The target is bacterial bile acid 7-alpha dehydratase.

Target sequence: MAFDLEAAEQIRQQKAKYCRYVDTKQFDAWEGIFKPDAKITFYNLDNSVMAEFNSIAELSAMSRRLFANAQTIHQTHNSEIEFKSATEATAIWSMEDWHIYAAKDGNPSKTMHGYGFYHEKWERINNDWRLARLELRRNILTYT

Starting antibody Fv, numbered sequentially along each chain: VH: EVQLVQSGAEVKKPGASVKVSCKASGYFTWFDYIYWVRQAPGQGLEWIGEIQPGLRVTNFNEKFKSRATLTVDTSTSTAYLELSSLRSEDTAVYYCARLAVEYYWGQGTLVTVSS VL: DIQMTQSPSSLSASVGDRVTITCKASQNIYSVVAWFQQKPGKAPKGLIRSSSVLNSGVPSRFSGSGSGTDFTLTISSLQPEDFATYYCQQTLGDPKTFGQGTKVEIK

All structures and binding outcomes here are computer predictions, not measurements.

## Variant 1

The substitutions are light Y30->L, V53->T and L92->M. Light Y30 and L92 rest against target A57, while light V53 grazes target N54. Together they make predicted binding much weaker. The variant cannot be placed reliably on the target, so contacts offer no explanation. The starting antibody remains the working design.

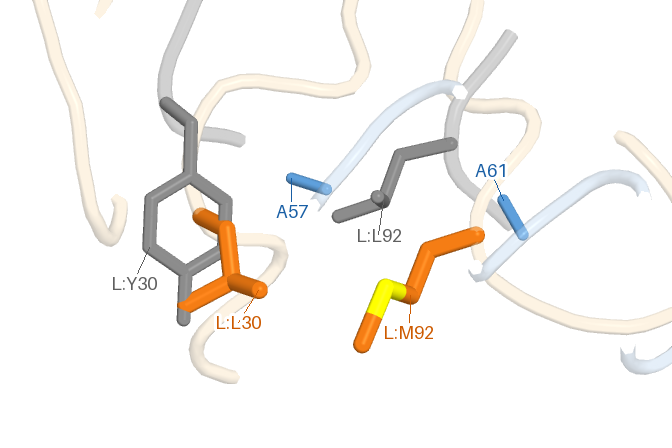
Light L92->M and Y30->L near target A57 and A61, with old side chains gray, new ones orange and target residues blue. Each close-up shows one of several predicted models, with close polar atoms joined by dashes; the text goes by what most predictions agree on, which may be fewer bonds.

## Variant 2

Heavy L99->R changes a CDR-H3 residue with no consistent target contact. Predicted affinity comes out ahead of the working design, and the substitution is kept. The arginine has no consistent contact either, but light D94 gains a salt bridge to target R65, and light L92 a backbone hydrogen bond to it. The benefit is probably indirect.

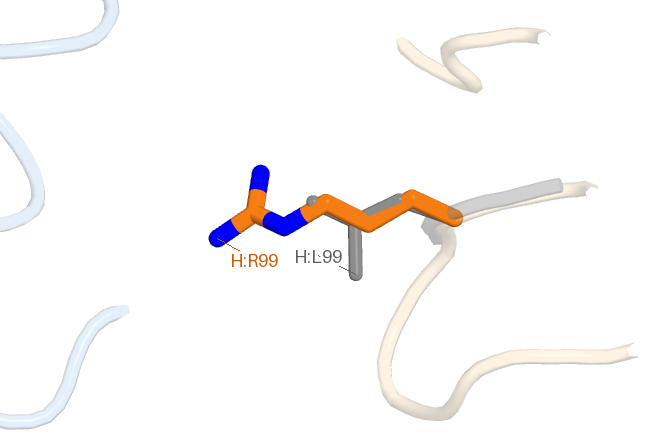
Heavy L99->R, with no target residue close enough to draw.

## Variant 3

This variant combines heavy W30->Y, heavy G54->V and light V53->E. Heavy W30 lies against target M50, M112 and Y143; the other two only brush target K110 and N54, respectively. There is reason to expect weaker binding, so the set is dropped.

The tyrosine trades target Y143 for a hydrogen bond to target R138, and the new valine reaches Y143. The glutamate lands beside target E58, while heavy V101 loses target V49 and E52. Repulsion between the glutamates is a plausible cost, though it is not isolated.

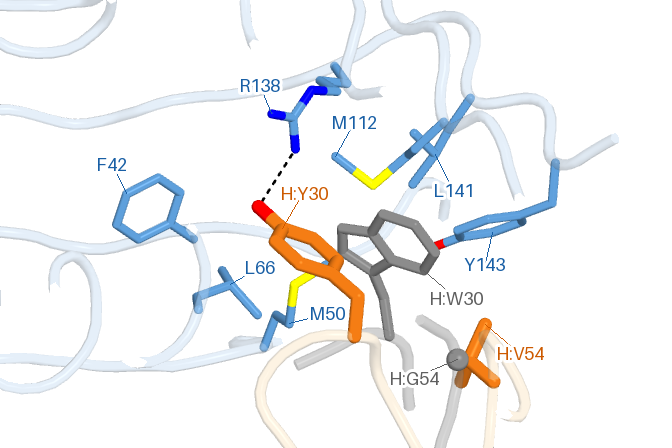
Heavy W30->Y and G54->V near target M50, M112, R138 and Y143.

## Variant 4

Next come heavy F31->L, G54->V and V57->I. Heavy F31, in CDR-H1, touches target F42, M50, A51 and L66. In CDR-H2, heavy G54 skims target K110, and heavy V57 meets target L66 and Y101. My read is a probable gain in predicted affinity, and all three carry forward.

The leucine exchanges target L66 for M62, the new valine reaches target Y143, and the isoleucine retains target Y101. A better hydrophobic fit seems likely, but this comparison cannot divide the credit.

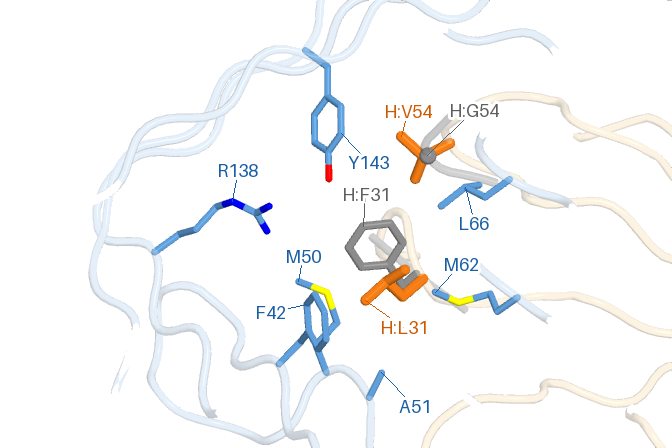
Heavy F31->L and G54->V near target F42, M50, M62 and Y143.

## Variant 5

Light D94->G removes the CDR-L3 side chain that forms a salt bridge with target R65. This makes modelled binding much weaker, so aspartate stays. Glycine holds no steady target contact. Losing the bridge may matter in this design, and glycine may also loosen the loop.

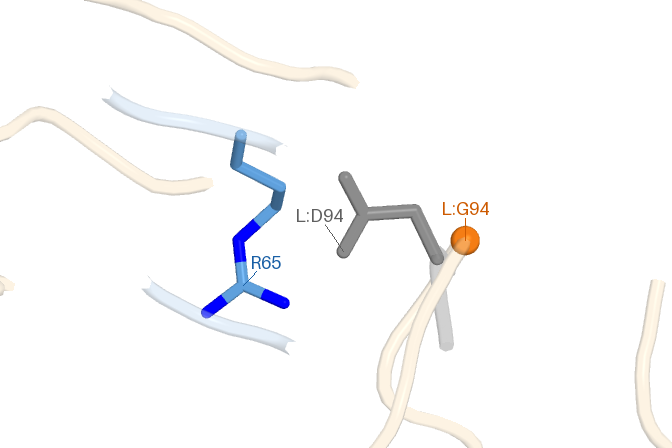
Light D94->G near target R65.

## Variant 6

The substitutions are heavy L31->F, N59->S and V101->A. Heavy L31 touches target F42, M50, A51 and M62; heavy N59 meets target R65; heavy V101 covers target V49, A51 and E52. Computed affinity falls far behind the working design, and none is kept.

The phenylalanine keeps the same partners and the serine hydrogen-bonds to target R65, but the alanine loses steady contact. Heavy W30 also leaves target L66 and H99. Lost packing at either site could contribute.

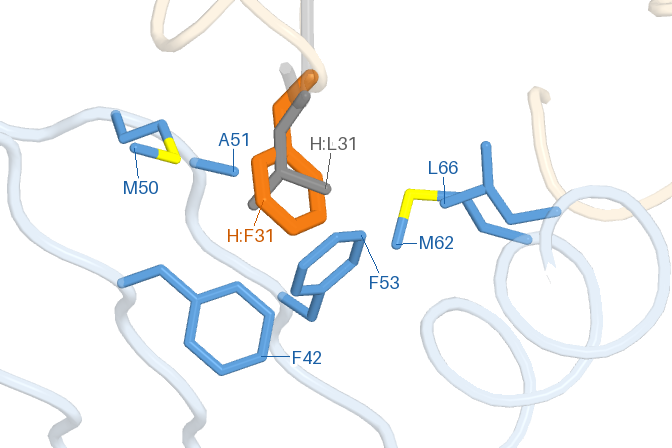
Heavy L31->F near target F42, M50, A51 and M62.

## Variant 7

Heavy L31->N puts an amide where leucine meets target F42, M50, A51 and M62. Weaker binding is expected, so leucine stays. Asparagine retains only target M50 and A51, and neighbouring heavy T29 and W30 lose contacts too. Although similar in size to leucine, it is probably too polar for this greasy patch.

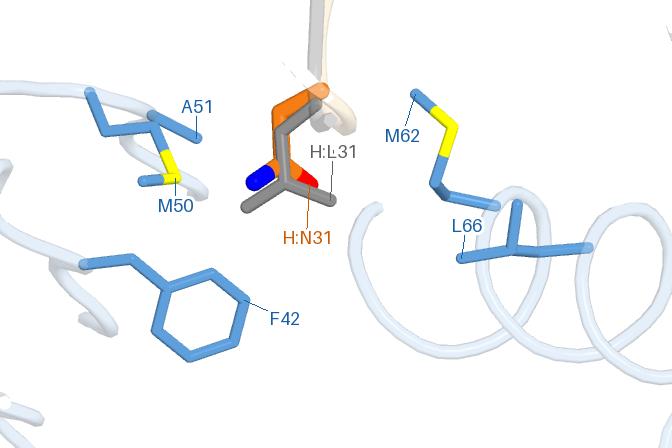
Heavy L31->N near target F42, M50, A51 and M62.

## Variant 8

Heavy L31->I alters the residue on that same patch, while light R49->K replaces a framework arginine paired with target E52. The two make predicted binding much weaker and are dropped.

Lysine preserves the salt bridge and isoleucine adds target F53. Elsewhere, heavy W30 loses target H99, heavy V101 loses target A51, and light D94 loses packing against target R65. Altered side-chain shape may displace neighbours, but the contacts hardly explain so large a drop.

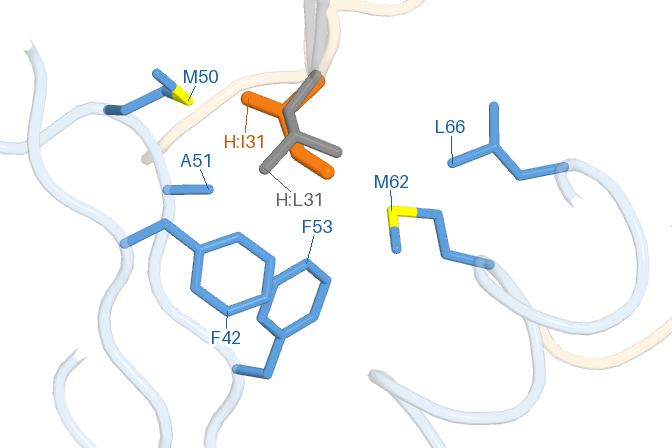
Heavy L31->I near target F42, M50, F53 and M62.

## Variant 9

Heavy W30->Y joins light V32->A and D94->E. The tryptophan spans target F42, M50, L66, H99, M112 and Y143; the valine touches target A57 and E58; the aspartate pairs with target R65. I read this as a likely loss in predicted affinity, leaving the working design unchanged.

Tyrosine gives up target F42 and H99 but hydrogen-bonds to target R138, and glutamate keeps the salt bridge. Alanine loses target A57, and light S50 loses its hydrogen bond to target E58. A poorer fit on that helix may be responsible.

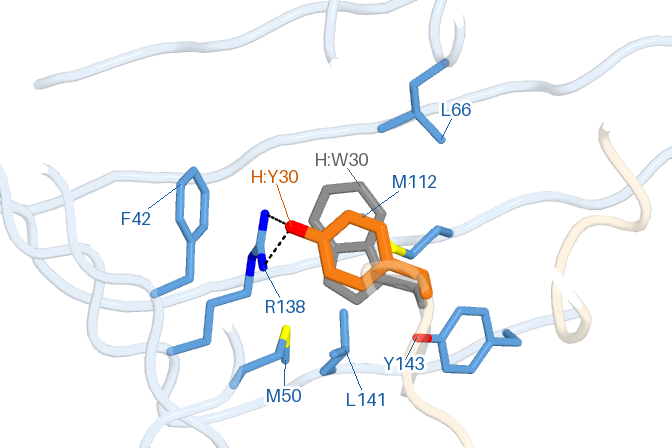
Heavy W30->Y near target F42, M50, R138 and Y143.

## Variant 10

Heavy L31->K changes the residue facing target F42, M50, A51 and M62, and heavy T58->V changes one that just reaches target D105. Predicted affinity comes out far behind, and both are discarded. No reliable bound arrangement emerges. Burying lysine's charge among hydrophobic residues is my suspicion, without contacts to confirm it.

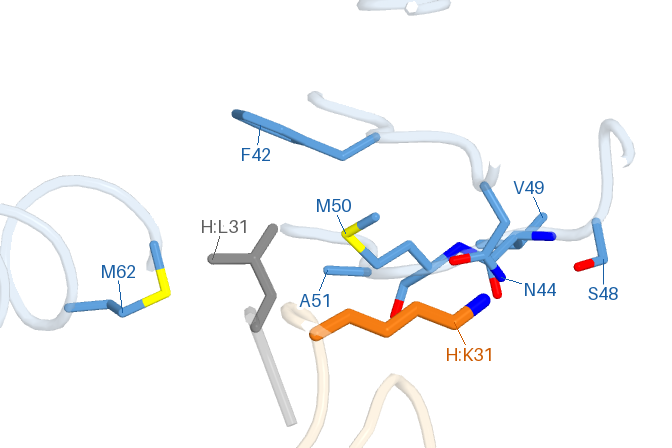
Heavy L31->K laid onto the working design's pose, near target F42, M50, A51 and M62.

## Variant 11

Heavy W30->Y and Y33->W both sit in CDR-H1. Heavy W30 covers the broad patch around target M50, M112 and Y143, while heavy Y33 leans on target M62. There is reason to expect stronger binding, and both enter the working design.

The new tyrosine hydrogen-bonds to target R138, while the new tryptophan only grazes target M62 and L66. Heavy V54 gains a backbone hydrogen bond to target K110, whose positive charge is no longer close to heavy R56. Light D94 largely lets go of target R65. The changes around target K110 may help, but neither substitution earns sole credit: the same tyrosine appears in two rejected variants.

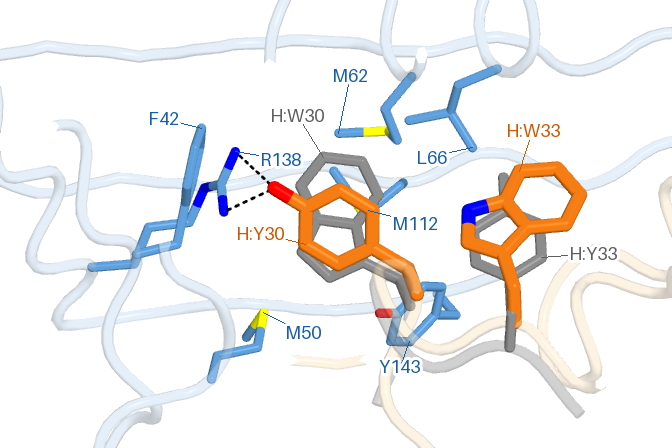
Heavy W30->Y and Y33->W near target M50, M62, L66 and R138.

## Variant 12

Light D94->Y replaces an aspartate that now only brushes target R65. My read is probably no real difference in predicted affinity, so aspartate stays. Tyrosine does lie against target R65, but that contact apparently adds little.

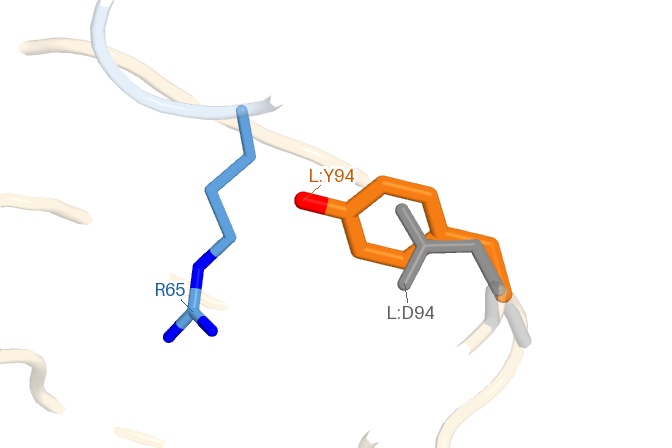
Light D94->Y near target R65.

## Variant 13

Heavy L31->F restores the starting residue where leucine now touches target F42, M50 and A51. It makes computed binding weaker and is not kept. The ring adds target F53, M62 and L66, but heavy Y30 loses target L66 and Y143, and heavy V54 loses its bond to target K110. The larger side chain seems to gain contacts at its neighbours' expense.

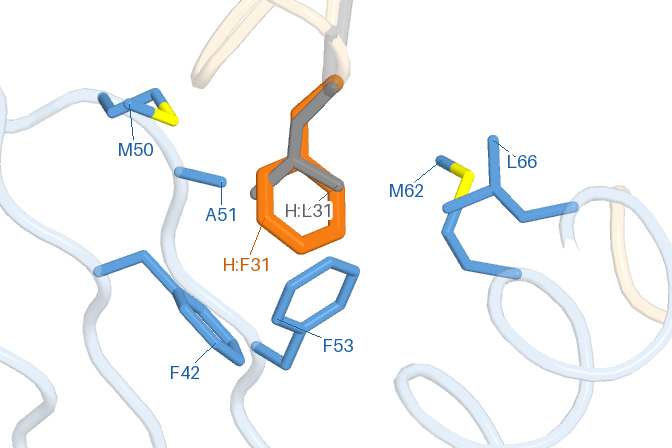
Heavy L31->F near target F42, F53, M62 and L66.

## Variant 14

Light D94->E lengthens the acidic side chain that skims target R65. Predicted affinity comes out about even with the working design, which is retained. Glutamate rests against target R65 without a salt bridge, and heavy V101 loses target A51. These small changes may offset each other.

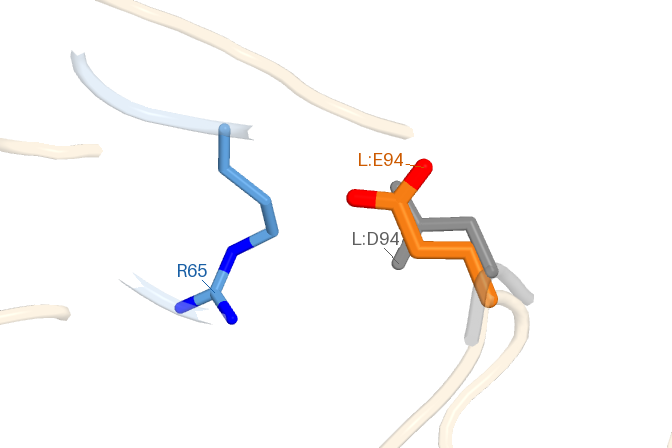
Light D94->E near target R65.

## What the predictions favor

The best design is variant 11, predicted to bind far better than the start. It carries heavy W30->Y, F31->L, Y33->W, G54->V, V57->I and L99->R.

Final sequence: VH: EVQLVQSGAEVKKPGASVKVSCKASGYFTYLDWIYWVRQAPGQGLEWIGEIQPVLRITNFNEKFKSRATLTVDTSTSTAYLELSSLRSEDTAVYYCARRAVEYYWGQGTLVTVSS VL: DIQMTQSPSSLSASVGDRVTITCKASQNIYSVVAWFQQKPGKAPKGLIRSSSVLNSGVPSRFSGSGSGTDFTLTISSLQPEDFATYYCQQTLGDPKTFGQGTKVEIK

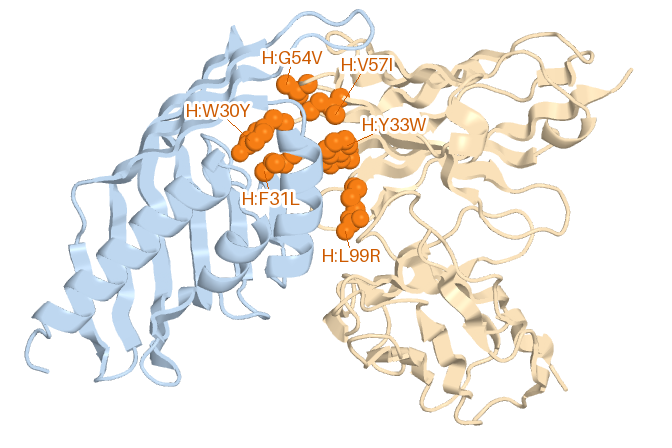
The final complex, with the target pale blue, the binder pale orange and side chains that differ from the start as orange spheres.

The predictions favor a hydrophobic centre built on heavy 30 and 31. Position 31 has the clearest preference: against target F42, M50 and A51, leucine beats both bulkier phenylalanine and polar asparagine. Heavy 30 supplies an aromatic ring, with tyrosine favored only alongside heavy W33. Aliphatic residues at heavy 54, 55, 57 and 101 extend the packing, though their individual contributions are untested.

Around that centre, the favored design pairs heavy E50 with target R65, light R49 with target E52, and light S50 with target N54 and E58. Arginine is preferred to leucine at heavy 99, apparently indirectly. Light 94 accepts aspartate, glutamate or tyrosine in the final design, whereas glycine fares badly in an earlier one.

More tentatively, since the evidence comes from combined substitutions, the predictions argue against lysine or isoleucine at heavy 31, an acid beside target E58, and smaller side chains at heavy 101 or at light 30 and 32.